# Editing a minibinder against CsoR

The target was the bacterial copper-sensing transcriptional repressor CsoR.

Target sequence: MKKDIKKSAKRRLSIAGGQIRGIEEMVDQEKYCVDIITQIEAVREALAGVGSLILRNHLETHVAHDIRHGHEKRATEEILKVYRLAQK

Starting binder sequence: SAAERELRRAKREALRQARRLIDIMSRIEARSGGAKGERARRFRGYLEEIKRIVERDRNVRALRVMATIFSTLADDFPDD

Here is the predicted structure of the unmutated complex.
Amino acid sequence: MKKDIKKSAKRRLSIAGGQIRGIEEMVDQEKYCVDIITQIEAVREALAGVGSLILRNHLETHVAHDIRHGHEKRATEEILKVYRLAQK
Amino acid sequence: SAAERELRRAKREALRQARRLIDIMSRIEARSGGAKGERARRFRGYLEEIKRIVERDRNVRALRVMATIFSTLADDFPDD
């Protein structure tokens, strides 16, 4: 994983952790369920963004390398693995 | 409906990026002899098969992920 991507992913995950702790506080305070659910959806979106960042890095480093260096079948299997995960 | 339009957009983009990557591999195959050309040909074949699966998929999230995969790989092989 590239250093700048690792740093960015960790920072985004740290922010999401704070958001989750905030949601826990909203539950404790018995806030409206719609407000709590809205914040949960915001965290889900933030985590999806981190997943996309990690995926792009994996494609650019490992998968592209495998295609160039005689491991195109393995690269294809990795692509299909990600595709199957997205279909769940 | 909005859901049907979203599906059409997601599929159109995924297929556009698949064709782009397939065309790149075809150009590498045409330009290169030996092992490099053969690797490009084999990967193009795999991409054609994946493209046929994408053509029938109705899962918008999966189609968007596939568009990302194809575009990211295509960007890594610009006009070789």

All structures and binding outcomes described here came from computation, with nothing measured by experiment.

## The binder's third helix

Trial 1 changed the binder's Thr68 to Phe, in its third helix, and was predicted to boost binding greatly. Threonine had touched only the target's Arg56, whereas the ring also reached Ser52 and Leu55. Covering more of that target helix, including a nonpolar leucine, probably outweighed the loss of a hydrogen bond from binder Thr72 to target Arg56. This design became the incumbent, the best so far and the basis for further edits.

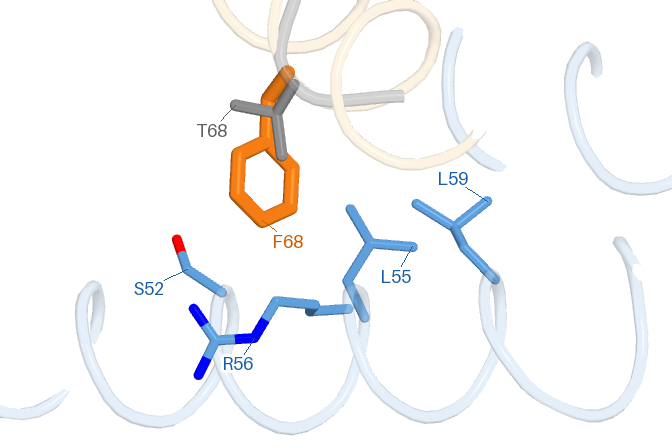
Binder Thr68 to Phe beside target Ser52, Leu55, Arg56 and Leu59, with the old side chain gray, the new one orange and target residues blue. Throughout, dashed lines are the polar contacts of just the one model drawn; the text goes by what most predictions agree on, which may be fewer bonds.

In trial 2, Phe77 to Met, near the end of the same binder helix, was predicted to diminish binding. Phenylalanine had rested against the target's Ile67 and Arg68; methionine kept Ile67 but exchanged Arg68 for Ala64. A flat ring may have suited the long arginine side chain better than a flexible thioether did. The binder kept Phe77.

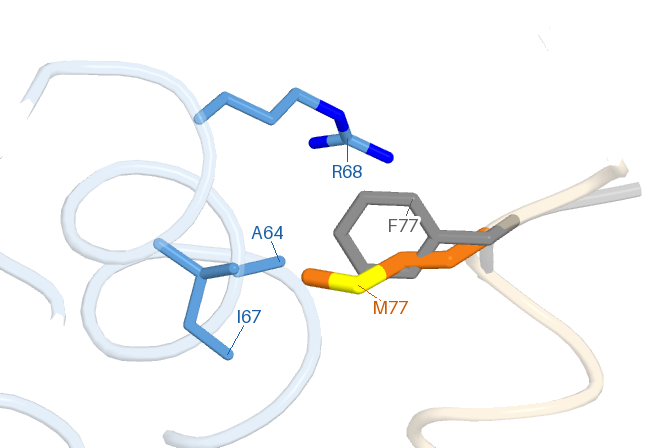
Binder Phe77 to Met, with target Ala64, Ile67 and Arg68.

Trial 3, Phe68 to Met, was predicted to diminish binding sharply. Methionine still met the target's Leu55 and Arg56 but missed Ser52, and binder Leu73 lost touch with target Ile79. Since both threonine and methionine fared much worse than phenylalanine, the site appeared to reward a broad, rigid ring beyond simple hydrophobicity. The incumbent stood.

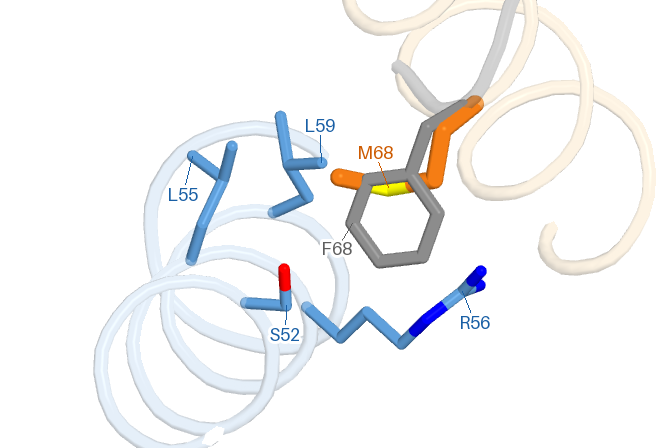
Binder Phe68 to Met, with target Ser52, Leu55, Arg56 and Leu59.

## The second helix and the adjoining loop

Trial 4 combined Tyr46 to Arg, in the binder's second helix, with Asn59 to Ser, in the following loop, and left predicted binding about the same. Arginine kept the tyrosine's contacts with target Lys73 and Thr76 but not Glu72. Serine only grazed the target, giving up the asparagine's hydrogen bond to the backbone of Gln87. Those interactions were perhaps dispensable, or offset by gains such as a hydrogen bond from binder Arg61 to the backbone of target Leu85. Neither edit was kept.

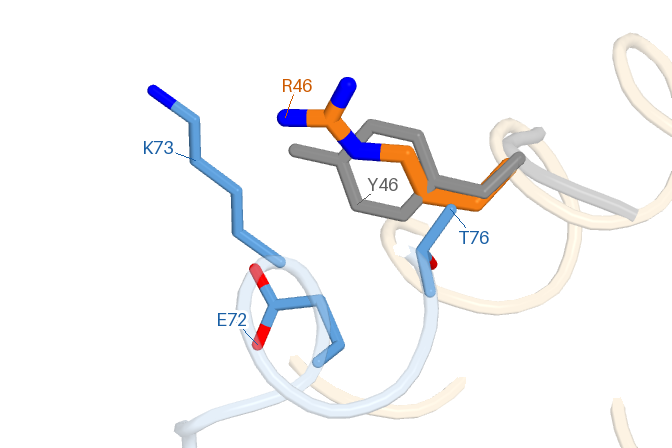
Binder Tyr46 to Arg, with target Glu72, Lys73 and Thr76.

Ile50 to Val and Asp57 to Ile, made together in trial 5, were predicted to diminish binding greatly. The shorter valine, in the second helix, still reached target Leu80. In the loop, isoleucine lay against target Tyr83 but could not reproduce the aspartate's hydrogen bonds to Tyr83 and Gln87. Losing that polar attachment was a plausible cause, although binder Phe43 also parted from target Ile79 and neither edit was tested alone. Both were discarded.

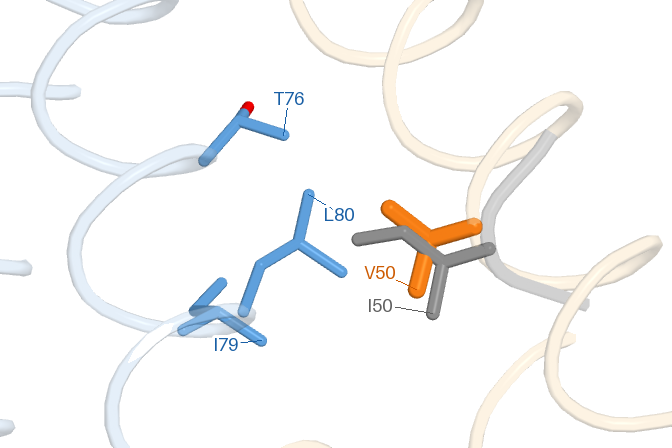
Binder Ile50 to Val, with target Thr76, Ile79 and Leu80.

Trial 6 made the Tyr46 to Arg edit by itself, and predicted binding held roughly steady. This time arginine touched target Glu72, Lys73 and Thr76, just as tyrosine had. Its positive charge brought no salt bridge, perhaps because the patch offered a lysine right beside the glutamate. The incumbent retained Tyr46.

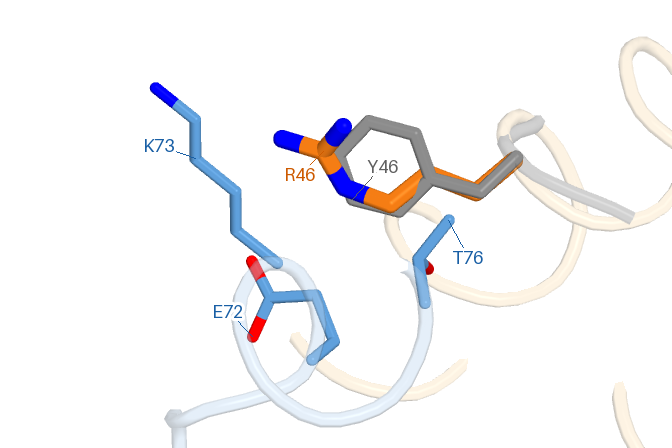
Binder Tyr46 to Arg, facing target Glu72, Lys73 and Thr76.

## The third helix and its neighbours

Trial 7 paired Phe43 to Leu, in the second helix, with Leu73 to Glu, in the third, and was predicted to diminish binding severely. In the incumbent, the phenylalanine had touched target Ile67, Glu72 and Ile79, while the leucine had nestled among target Leu59, Val63, Ile67 and Ile79. The variant could not be placed reliably on the target, so its contacts were unknown. Either shrinking the ring or bringing a charge into this nonpolar patch could have been responsible. The pair was dropped.

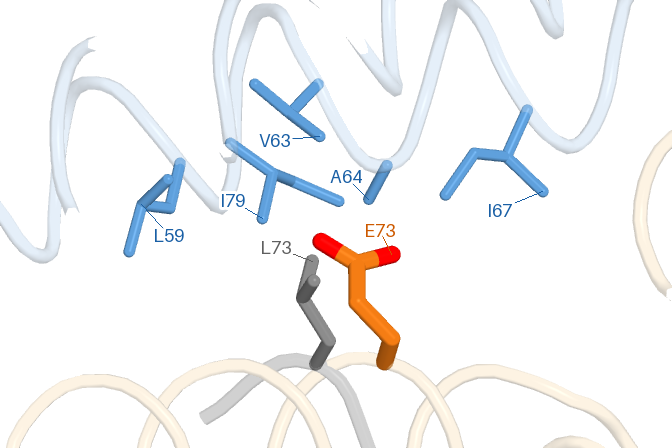
Binder Leu73 to Glu, with target Leu59, Val63, Ala64, Ile67 and Ile79.

In trial 8, the single edit Leu73 to Lys was predicted to diminish binding greatly. Again no trustworthy arrangement of the complex emerged, but here position 73 alone accounted for the result. A charge of either sign would likely have had to shed water among the leucine's hydrocarbon neighbours, with no partner to repay the cost. Leu73 stayed in the binder.

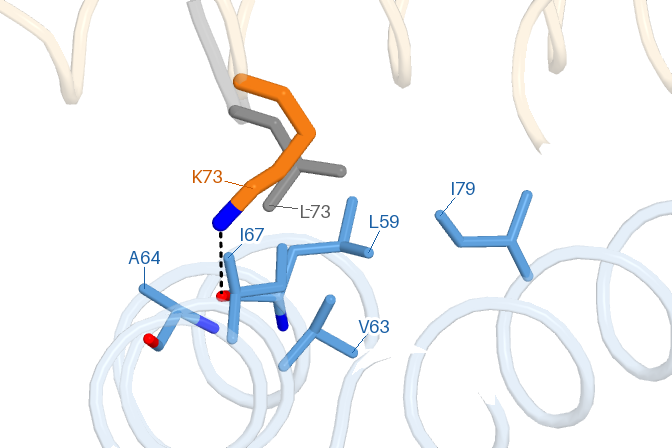
Binder Leu73 to Lys, with target Leu59, Val63, Ala64, Ile67 and Ile79.

Trial 9 introduced Asn59 to Ala and Asp76 to Glu, with essentially no change in predicted binding. Alanine made no lasting contact, again suggesting that the loop's hydrogen bond to the backbone of target Gln87 was expendable. In the third helix, glutamate preserved the aspartate's salt bridge and backbone hydrogen bond with target Arg68. Its extra length reached target Ala64 and Glu60, but repulsion from the latter may have cancelled the added packing. The incumbent was unchanged.

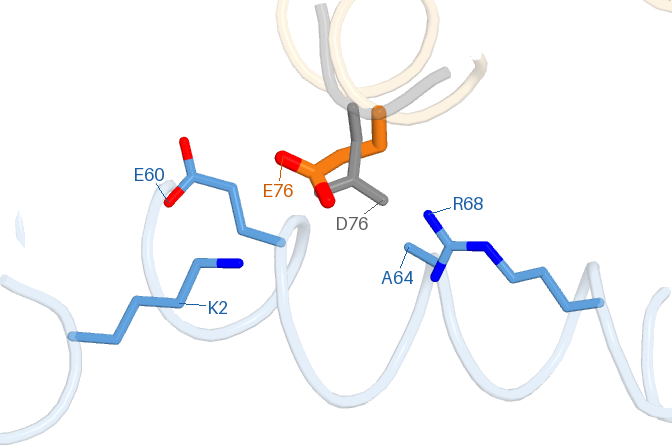
Binder Asp76 to Glu, with target Lys2, Glu60, Ala64 and Arg68.

With Met66 to Leu, in the third helix, trial 10 was predicted to diminish binding. Both side chains leaned on target Tyr83, so the local contact did not explain the difference. Elsewhere, binder Asp57 lost its hydrogen bond to target Gln87, and binder Phe68 slipped off target Ser52. Branched leucine may have seated the helix a little differently from the more pliable methionine, which was retained.

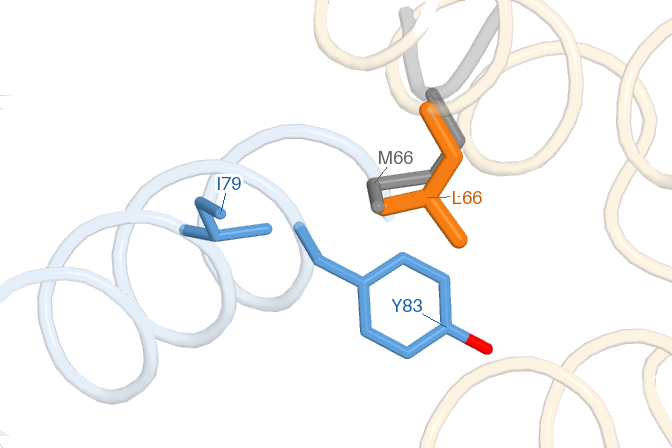
Binder Met66 to Leu, with target Ile79 and Tyr83.

Trial 11 changed Phe77 to Ile, an edit predicted to diminish binding sharply. Where the ring had covered target Ile67 and Arg68, isoleucine merely brushed Ile67. The neighbouring binder Asp76 also lost its backbone hydrogen bond with target Arg68. Alongside the milder setback with methionine, this suggested that reach and shape both mattered, and that a short, branched side chain supplied too little of either. The edit was rejected.

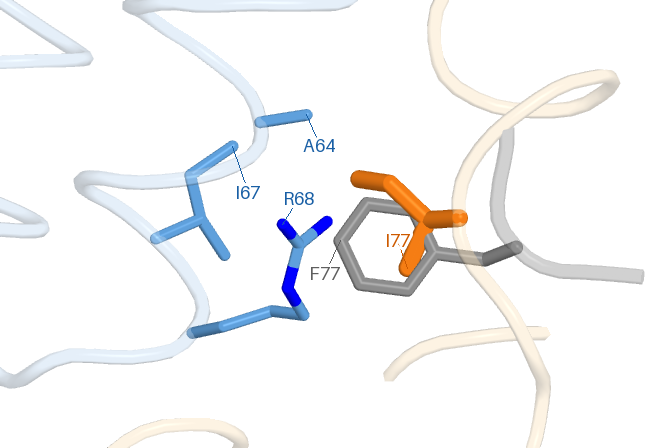
Binder Phe77 to Ile, with target Ala64, Ile67 and Arg68.

Ala62 to Leu and Phe77 to Tyr, at opposite ends of the third helix, made up trial 12 and were predicted to diminish binding greatly. The alanine had fitted against target Tyr83, Ala86 and Gln87, and the phenylalanine against Ile67 and Arg68. The variant's placement was too uncertain to reveal new contacts. Leucine might have crowded a snug site, or the tyrosine hydroxyl might have lacked room or a partner, but the trial could not separate the two. Neither was carried forward.

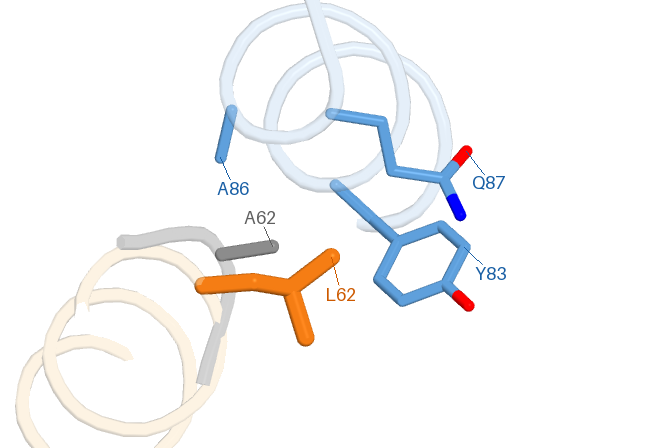
Binder Ala62 to Leu, with target Tyr83, Ala86 and Gln87.

## Across both helices and the loop

In trial 13, Tyr46 to Gln made no appreciable difference to predicted binding. Glutamine stayed against target Glu72 and Thr76, gave up Lys73 and formed a hydrogen bond to Thr76. A new hydrogen bond often only replaces one to water, which may have been why this one brought no advantage. The incumbent remained.

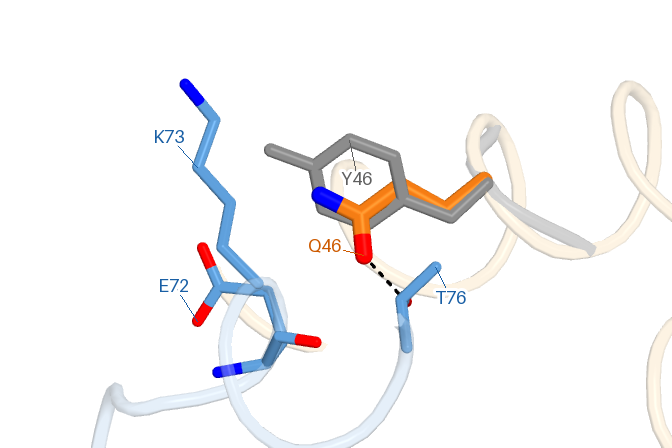
Binder Tyr46 to Gln, with target Glu72, Lys73 and Thr76.

Trial 14 changed Ile69 to Tyr, midway along the third helix, and was predicted to diminish binding severely. Isoleucine had sat among target Leu59, Ile79 and Val82, bridging two target helices. With tyrosine, the modelled binder found no dependable position. The larger ring and its polar tip probably did not fit this nonpolar recess, even though a ring had helped at the adjacent binder position 68. Isoleucine was kept.

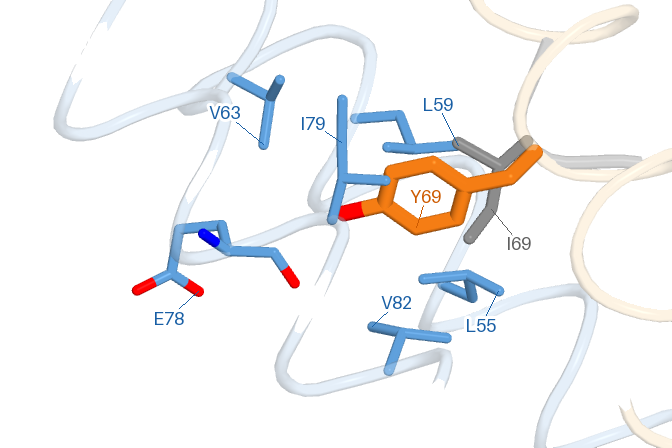
Binder Ile69 to Tyr, with target residues including Leu55, Leu59, Ile79 and Val82.

Trial 15 combined Asp57 to Ser with Pro78 to Ala and was predicted to boost binding. In the loop, serine kept a hydrogen bond to target Tyr83, which isoleucine had lacked, while giving up the one to Gln87. Neither proline nor alanine at binder position 78 touched the target consistently, though alanine may have steadied the end of the third helix. Among other shifts, binder Met66 gained target Ile79, and binder Ile50 moved from target Leu80 to Thr76. The contacts did not clearly explain the gain, and neither edit could be credited alone. Both passed into the new incumbent alongside Phe68.

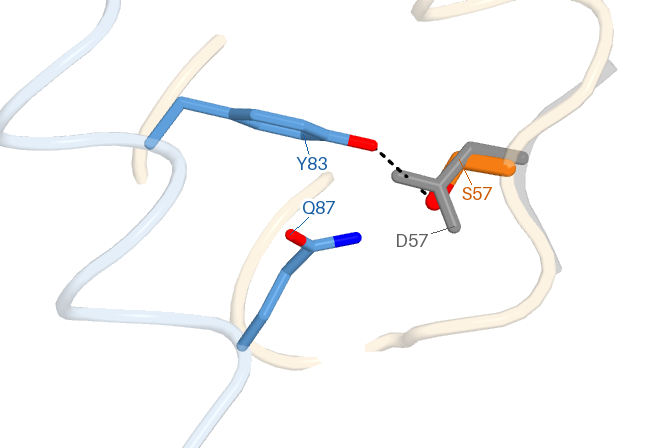
Binder Asp57 to Ser, with target Tyr83 and Gln87.

Thr72 to Val, in trial 16, left predicted binding about level with that new incumbent. Valine, similar in shape to threonine, maintained this third-helix position's contacts with target Leu59 and Glu60 and added Arg56. The threonine's hydrogen bond to target Arg56 had already gone in trial 1, so removing the hydroxyl probably cost little. The edit was not adopted.

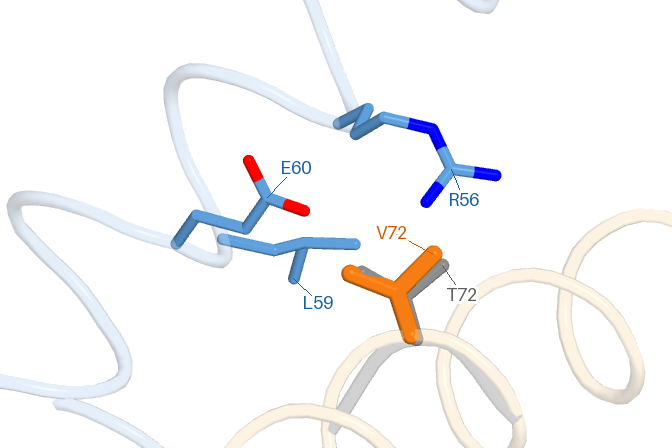
Binder Thr72 to Val, with target Arg56, Leu59 and Glu60.

Trial 17 changed Tyr46 to Ser, and binding was predicted to stay much as it was. Serine touched only target Thr76, leaving Glu72 and Lys73 behind. With arginine, glutamine and serine each matching tyrosine, the contacts at this position seemed to contribute little. The incumbent kept its tyrosine.

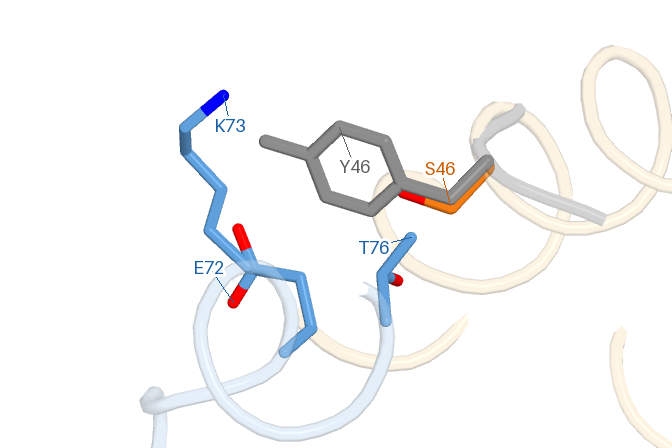
Binder Tyr46 to Ser, with target Glu72, Lys73 and Thr76.

In trial 18, Val65 to Ser and Leu73 to Lys, both in the third helix, were predicted to diminish binding greatly. The valine had touched target Ala86, and the leucine had met Leu59, Val63 and Ile67; the variant yielded no credible bound structure. Lysine alone had done similar damage in trial 8 and was probably sufficient here, leaving the effect of serine unknown. Both edits were set aside.

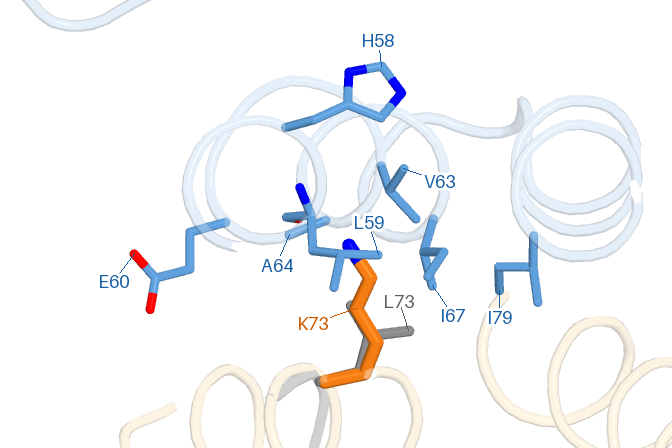
Binder Leu73 to Lys, laid onto the earlier design's pose, with target residues including Leu59, Val63, Ile67 and Ile79.

## The whole interface

The best design overall came from trial 15 and carried Thr68 to Phe, Asp57 to Ser and Pro78 to Ala. Together these were predicted to boost binding greatly over the starting design, and the interface was modelled with confidence.

Final binder sequence: SAAERELRRAKREALRQARRLIDIMSRIEARSGGAKGERARRFRGYLEEIKRIVERSRNVRALRVMAFIFSTLADDFADD

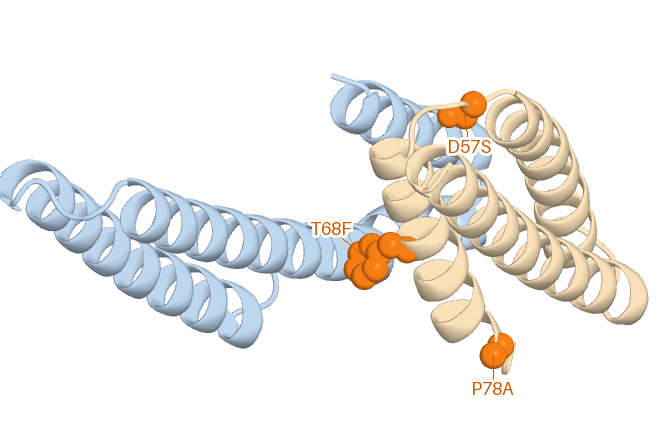
The final complex, with the target pale blue, the binder pale orange and side chains that differ from the start shown as orange spheres.

The predictions favored a binder whose third helix laid closely fitting nonpolar side chains along CsoR. They preferred phenylalanine at binder position 68, across target Ser52, Leu55 and Arg56, and again at 77, against target Ile67 and Arg68. Between those rings, the aliphatic Ile69 and Leu73 covered the target's hydrophobic surface around Leu59, and methionine outperformed leucine at binder position 66.

In the binder's loop, a small polar residue at 57 able to hydrogen bond with target Tyr83 appeared useful, with serine there and alanine at 78 the best combination tried. That evidence came only from paired edits, as did the case for keeping Phe43 and a small Ala62. Binder positions 46, 59, 72 and 76 tolerated the replacements tested without benefiting, although 76 was only ever acidic and kept its salt bridge to target Arg68 as glutamate.

The predictions argued against a charge at binder position 73, a bulky polar ring at 69, and trading the rings at 68 or 77 for side chains that were merely hydrophobic.